# Side-chain preferences at the surface of a Microbacterium DUF2958 protein

A phenylalanine set between two prolines, in a surface loop, is the most distinctive residue of this binding site. It belongs to a DUF2958 domain-containing protein from Microbacterium, the target of a 91-residue helical minibinder. All structures and binding effects described here come from calculation, and none from experiment.

Target sequence, possibly a single domain of the protein: MDHPLRTHRLIPADIELPALGSTEEVPAPDKVIHLRFFSTSGSAYWLLAEYDPETGLAFGFAEVVPGCGEWGCFSVAELSDLFVRRPFPVWIERDFFVTPKPFRCVTR

Starting binder sequence: SREREIIRLALRMAKFQYRNARRYFEGARRTGSEEFMRLARSALRWAQYYLSEFERLAREVEDDDDEMEEMRRQARELARQLRELAREIAQ

In silico complex, binder last:
């Protein structure tokens, strides 16, 4: 309830997620994706494989510009606070239909 | 033009929110989840908002071309879909 337009947490309260660095030895197609976030504009998404609750940082795959997806770190704290007003309100939501599965199996 | 890009964006965002609303509603019907129903209603309200913005902006376009005519056609279909979903949710 902390976001005026989003009524859910991006990181569910009871979830256990792999720590940052913990899947370093796992090839990217095999890394398990646990959460998906998306912009309400429909153009951007973030796939979370690893997370550090102390810093709010995640490691995963993000495609912010279509066709330019890449692995890297991103801040869930920054996503949680993201709000763009022009030309229309845009914020970030969690995809409630995602279940843990390997990156190669994720519908993007 | 920038104006045309904004018009395209409004329609795309409306369609995106409708798709989410439909998915959440169907999930709520399968599982009984009140959270999915709340998400469906929220996505429906935003789809209606973005479609209304499309319609407002499209009224200012003086010279229709094939793209604008297709977007207006898609908007009319989406309006029908939103009304149908709203009725289903109200039941």
């Amino acid at each position: 309830m902390d976001h005026p337009l989003r009524t859910h947490r991006l990181i569910p309260a009871d979830i256990e997620l792999p720590a940052l660095g913990s899947t370093e030895e796992v090839p990217a197609p095999d890394k398990v994706i646990h959460l998906r976030f998306f912009s309400t504009s429909g153009s951007a998404y973030w796939l979370l494989a690893e997370y550090d609750p102390e810093t709010g940082l995640a490691f995963g795959f993000a495609e912010v510009v279509p066709g330019c997806g890449e692995w890297g770190c991103f801040s869930v704290a920054e996503l949680s606070d993201l709000f763009v007003r022009r030309p229309f309100p845009v914020w970030i939501e969690r995809d409630f239909f995602v279940t843990p599965k390997p990156f190669r199996c994720v519908t993007r | 033009s920038r104006e045309r890009e904004i018009i395209r964006l409004a329609l795309r965002m409306a369609k995106f929110q409708y798709r989410n609303a439909r998915r959440y509603f169907e999930g709520a019907r399968r599982t009984g989840s009140e959270e999915f129903m709340r998400l469906a209603r929220s996505a429906l309200r935003w789809a209606q908002y973005y479609l209304s913005e499309f319609e407002r902006l499209a009224r200012e376009v003086e010279d229709d071309d094939d793209e604008m005519e297709e977007m207006r056609r898609q908007a009319r279909e989406l309006a029908r879909q939103l009304r149908e979903l709203a009725r289903e949710i109200a039941q």

That phenylalanine is the target's F88, initially surrounded by binder residues I6, L9, A10 and M13 of helix 1 and Y50 and E53 of helix 2. The same helices also reach the target's T40–G42 loop, W91, and the aromatic pair F96 and F97. All substitutions are in the binder, and each variant is built on and compared with the template, the best design up to that point.

## The T40 and F88 loops

Q17→H, in helix 1, decreases predicted affinity. The glutamine only grazes the target's T40, whereas histidine rests against it and hydrogen-bonds to its backbone. The added contacts do not explain the decline, and the starting design remains the template.

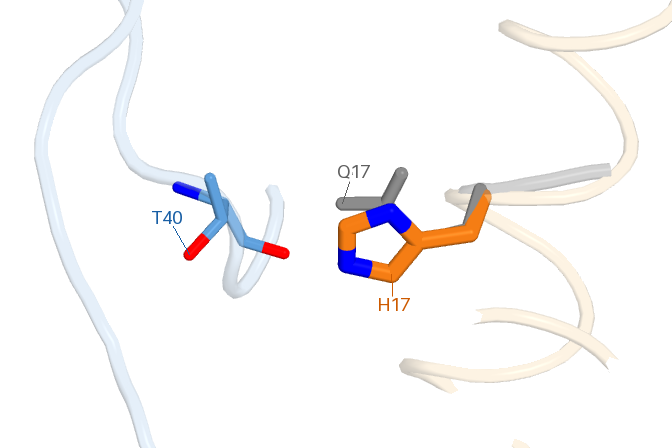
Q17→H beside the target's T40, with the old side chain in gray, the new one in orange and target residues in blue. Each close-up shows one of several predicted models, with close polar atoms joined by dashes; the text follows the consensus of the predictions, so the two can differ.

Y50→L, in helix 2, is predicted to boost binding greatly. Tyrosine lies against the target's F88 and hydrogen-bonds to the backbone of P89. Leucine keeps the F88 contact without that bond, and the binder's M13 now reaches the target's V90. A compact, branched hydrocarbon may fit this nonpolar loop better than a long ring with a polar tip. This variant becomes the template.

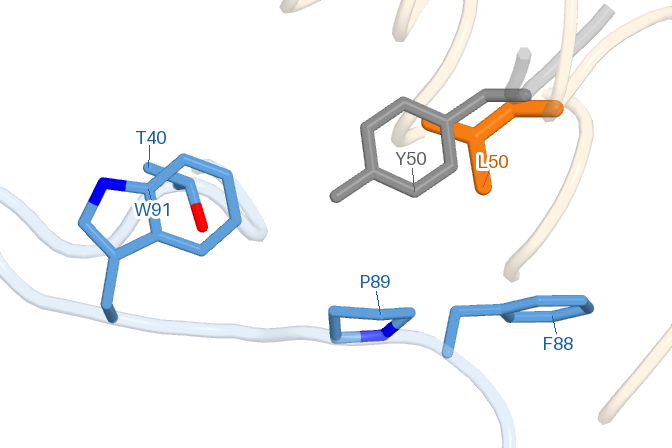
Y50→L with the target's T40, F88, P89 and W91.

## The two ends of helix 1

R23→Y comes out far behind in the prediction. Arginine lies along the target's F97, but the tyrosine variant cannot be placed reliably on the target, so its contacts are unknown. A flexible, positive side chain plausibly suits a spot near both an aromatic ring and the acidic D95 better than a rigid, neutral one does.

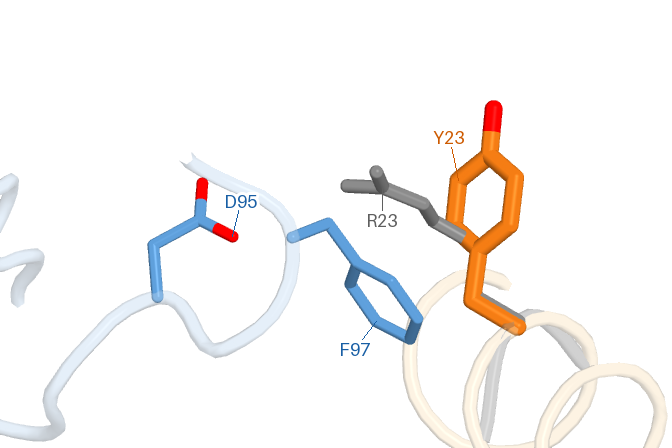
R23→Y laid onto the template's pose, near the target's D95 and F97.

I6→P is predicted to be severely damaging. Isoleucine covers the target's P87 and F88, while the proline variant has no dependable binding arrangement. Proline lacks the amide hydrogen used in helical hydrogen bonding and may distort the start of helix 1. I6 is retained.

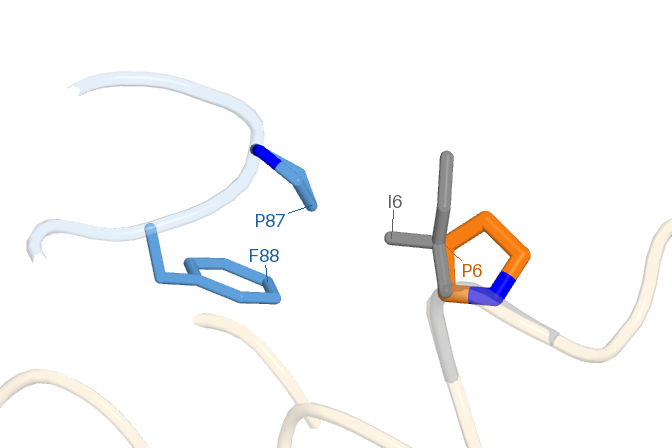
I6→P superimposed on the template's pose, with the target's P87 and F88.

With R30→K, predicted affinity is essentially unchanged. Arginine only brushes the target's F97, and lysine makes no lasting contact. Exchanging one positive residue for another at the margin appears to matter little, and the template stands.

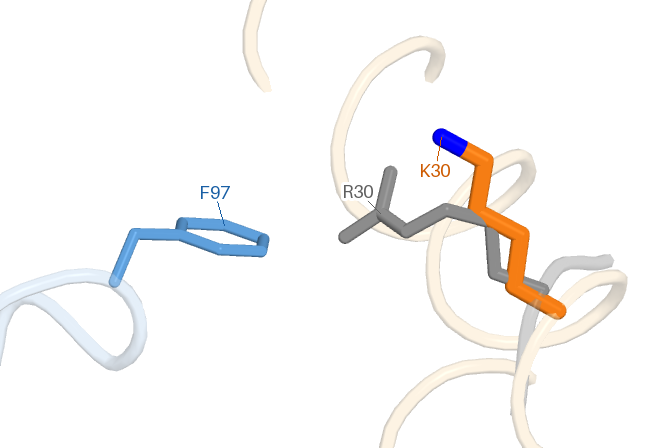
R30→K near the target's F97.

## Contacts spanning both helices

The predicted effect of L9→F + L50→M is strongly negative. Both leucines touch the target's F88, and L9 also meets P87. The variant's position on the target is too uncertain to assign new contacts. A larger ring and a longer chain might crowd the loop together, but this pair cannot apportion the loss.

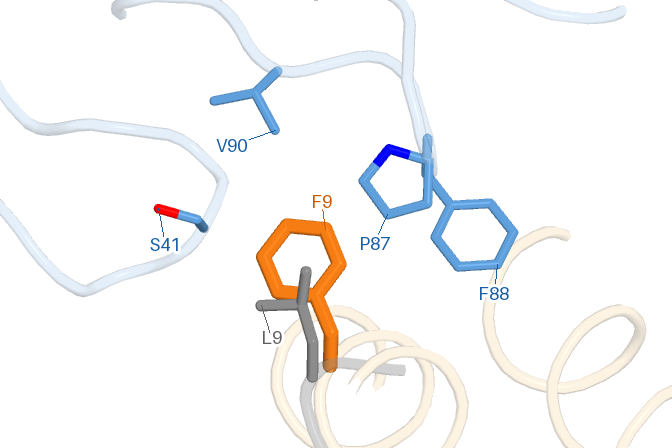
L9→F, one substitution of the pair, with the target's S41, P87, F88 and V90.

F36→M + R45→K, both in helix 2, is predicted to be tolerated. Methionine preserves the contacts of phenylalanine with the target's F96 and F97, suggesting that a nonpolar side chain can serve here without being aromatic. Lysine gives up only the arginine's faint touch on the target's H3. With no clear gain, neither is carried forward.

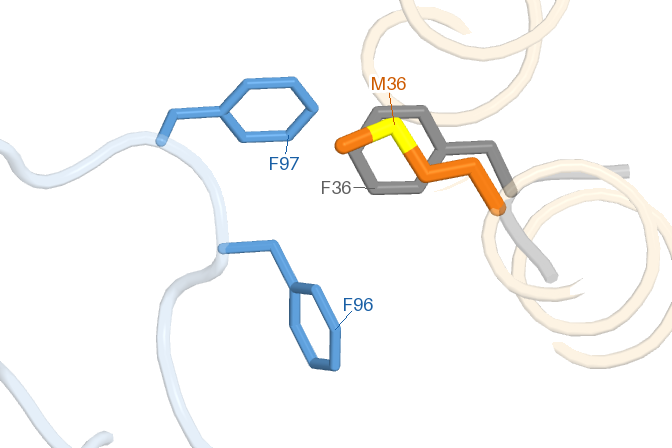
F36→M against the target's F96 and F97.

Q17→H + R45→F comes out ahead in the prediction. Histidine settles against the target's T40, where glutamine only skims T40 and W91. Phenylalanine loses the arginine's marginal contact with H3 and finds no stable partner on the target. Q17→H alone was unfavorable in the starting design, so the gain could reflect R45→F, the presence of L50, or their combination; the contacts do not decide among these. Both substitutions enter the template.

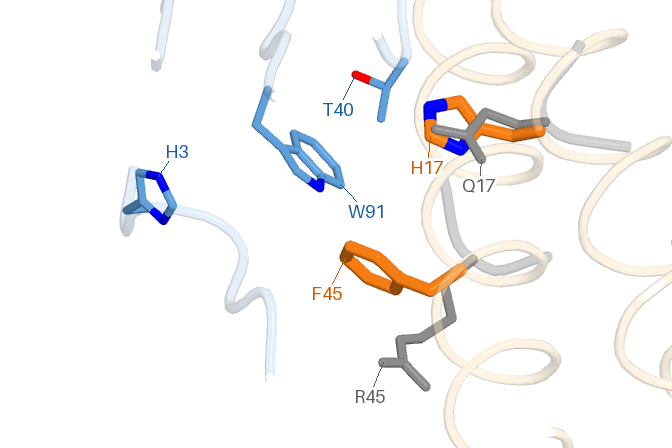
Q17→H + R45→F with the target's H3, T40 and W91.

## Around F88 and W91

A10→G leaves predicted binding about where it was. Removing the methyl group reduces this helix 1 residue's contact with the target's F88 to a light touch. The methyl apparently contributes little, and the template keeps its alanine.

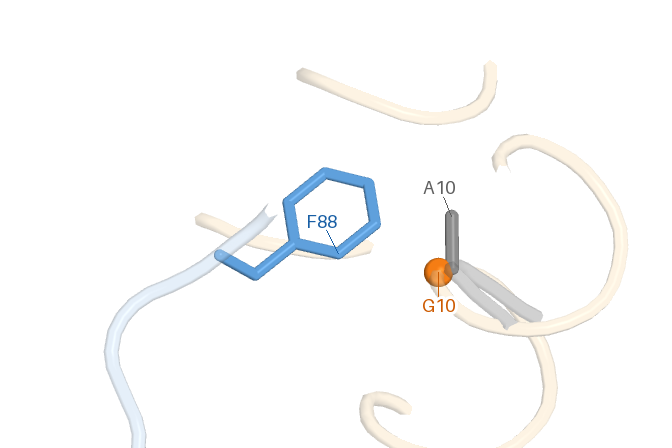
A10→G next to the target's F88.

M13→F + W46→F is predicted to diminish binding sharply. F13 keeps the methionine's contacts with the target's S41 and F88 and adds V90. In helix 2, F46 still meets W91 but touches L5 in place of P89. The binder's R12 also loses its hydrogen bond to the S41 backbone. A rigid ring at 13 may displace that loop, or the smaller ring at 46 may cover too little, and neither is tested alone.

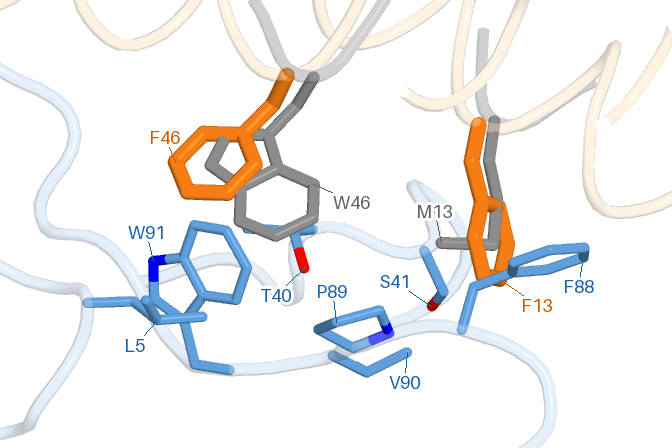
M13→F + W46→F among the target's L5, T40, S41, F88, P89, V90 and W91.

For I6→L + R12→E, the predicted effect is neutral. Leucine holds the target's P87 but leaves F88, glutamate does not replace the arginine's hydrogen bond to S41, and the binder's L9 slips off P87. These contacts therefore seem dispensable, at least in this combination. The pair is not adopted.

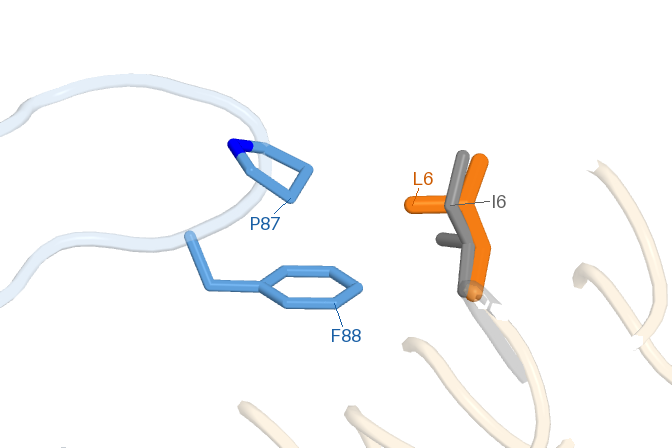
I6→L, one of the two substitutions, beside the target's P87 and F88.

## The F38 strand and its adjoining loop

Predicted affinity decreases steeply with F16→T. The phenylalanine of helix 1 spans the target's F38, T40 and G42, whereas threonine reaches only G42. Elsewhere, binder residues M13 and N20 gain contact with T40 and F38 respectively, R23 forms a salt bridge with D95, and E35 leaves F96. The new contacts apparently cannot replace a broad ring lying across strand and loop, so F16 stays.

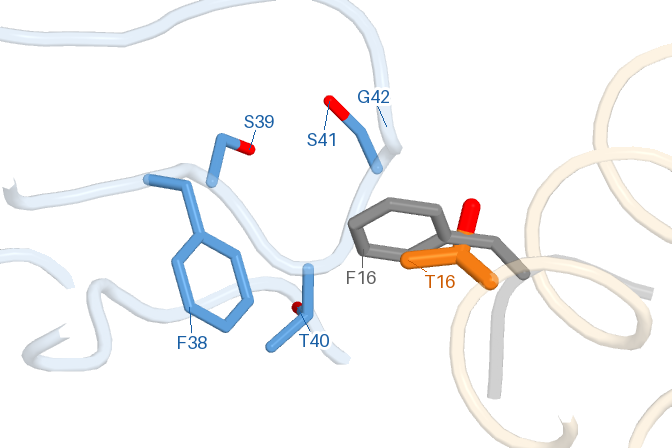
F16→T with the target's F38, S39, T40, S41 and G42.

N20→M, a helical turn further along, makes no appreciable difference in the prediction. Methionine lies against the target's F38, which asparagine scarcely reaches, while the binder's E35 loses F96. The added nonpolar contact brings no net benefit, and the template is unchanged.

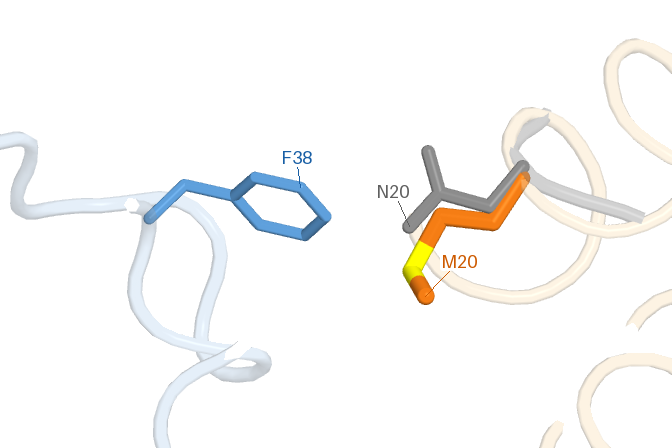
N20→M alongside the target's F38.

## The face of helix 2

W46→Y + Y49→M falls far behind the template in predicted binding. Tryptophan bridges the target's P89 and W91, but tyrosine retains only W91. Position 49 just grazes P89 with either side chain, and the binder's E35 again loses F96. Both variants with a smaller ring at 46 lose its P89 contact and fare badly, which points to the broad indole, although each carries a second substitution.

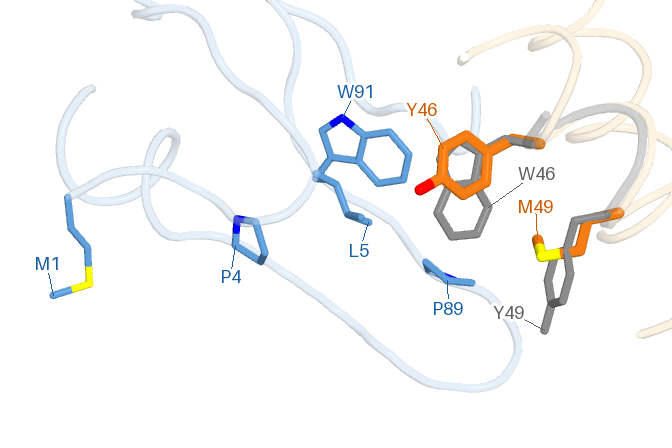
W46→Y + Y49→M with the target's M1, P4, L5, P89 and W91.

L39→V + L50→Y is predicted to be highly damaging. Valine still touches the target's F96, as leucine does. Tyrosine keeps F88, rests on P89 and restores the hydrogen bond to its backbone. The binder also gains contacts from N20 to F38, from R23 to D95 by a salt bridge, and from Y24 to the R94 backbone by a hydrogen bond. This richer network does not account for the loss. Reversing the favorable Y50→L is a likely cause, though the shorter valine may contribute.

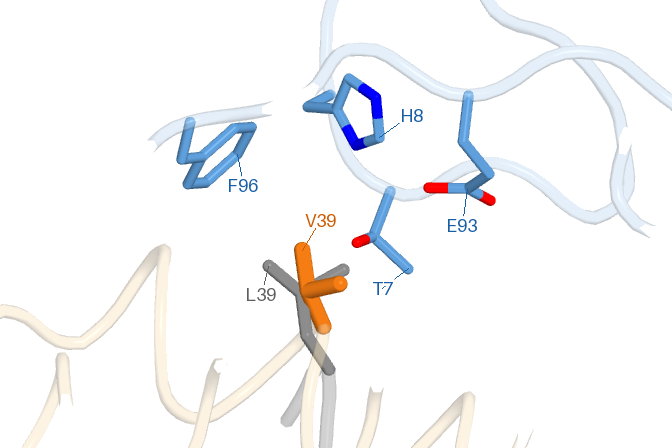
L39→V, one substitution of the pair, with the target's T7, H8, E93 and F96.

## The S41 loop and the periphery

On its own, L9→F decreases predicted affinity. The ring keeps the leucine's contacts with the target's P87 and F88 and extends to S41, perhaps adding more bulk than the space between the loops accepts. The loss is milder than with L9→F + L50→M, although the templates differ. L9 is kept.

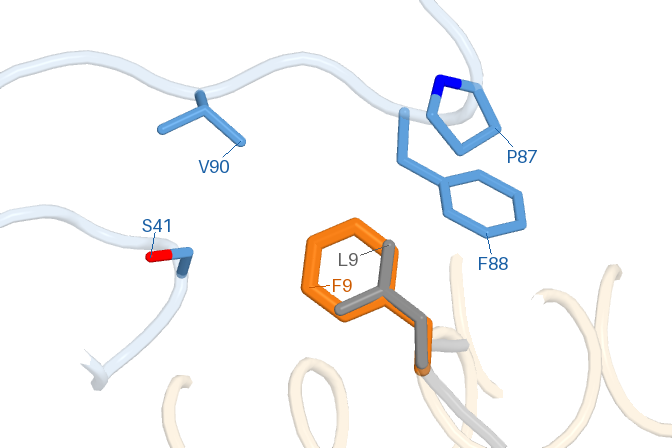
L9→F with the target's S41, P87, F88 and V90.

S42→D + A75→G is predicted to be tolerated, without advantage. Neither binder position, in helix 2 and helix 3 respectively, engages the target steadily before or after. The binder's E35 loses F96 with no evident cost, and the template stays as it is.

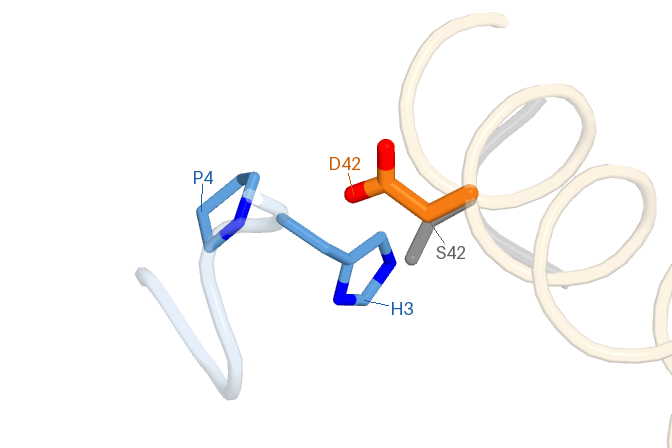
S42→D, one of the two substitutions, near the target's H3 and P4.

M13→Q is predicted to diminish binding. Glutamine stays against the target's S41 and hydrogen-bonds to the P89 backbone, but it abandons F88, and the binder's R12 loses its bond to S41. Since I6→L + R12→E sheds that bond harmlessly, the likelier cause is a polar amide replacing nonpolar cover on F88. Methionine is retained.

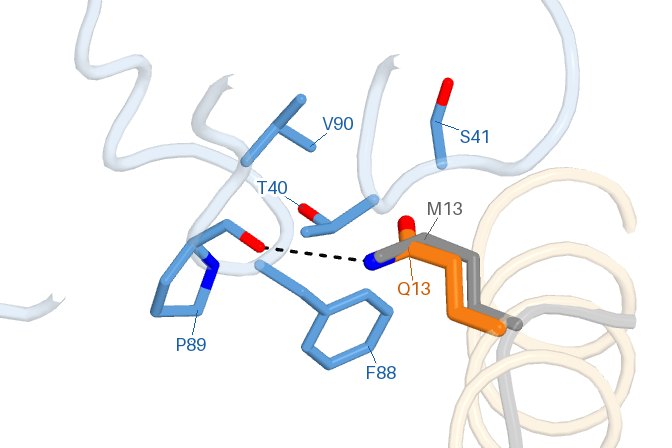
M13→Q with the target's T40, S41, F88, P89 and V90.

## The interface as a whole

The best design carries Q17→H + R45→F + Y50→L. Its predicted binding is far stronger than that of the starting design, and its interface is modelled with confidence.

Final binder sequence: SREREIIRLALRMAKFHYRNARRYFEGARRTGSEEFMRLARSALFWAQYLLSEFERLAREVEDDDDEMEEMRRQARELARQLRELAREIAQ

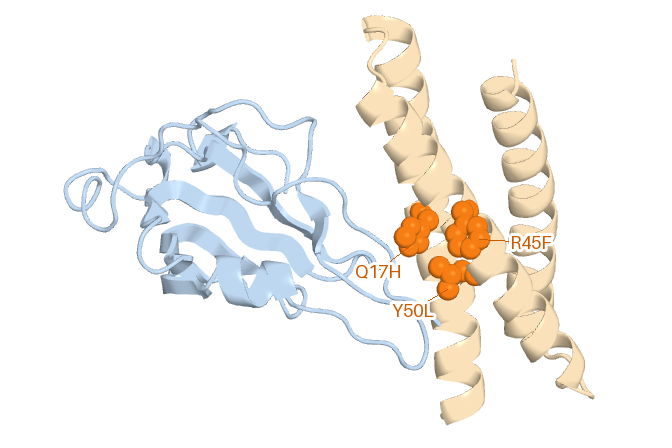
The final complex, with the target in pale blue, the binder in pale orange and the side chains that differ from the start as orange spheres.

The predictions favor flexible or branched nonpolar side chains around the target's F88: leucine at binder positions 9 and 50, methionine at 13, and isoleucine or leucine at 6. Broad rings are preferred where the binder spans several target residues, with F16 across F38, T40 and G42 and, on less direct evidence, W46 across P89 and W91. At the target's F96 and F97, the favored design presents R23, Y24, L39 and a nonpolar residue at 36. H17 and F45 are supported only as a pair alongside L50, whereas positions 10, 12, 20, 30, 42 and 75 appear permissive toward the substitutions tried.

The predictions disfavor proline at 6, tyrosine at 23 or 50, phenylalanine at 9, glutamine at 13, threonine at 16 and probably a smaller ring at 46. New hydrogen bonds and salt bridges repeatedly accompany poorer variants, so the computed preference is for well-fitted nonpolar surface over additional polar contacts.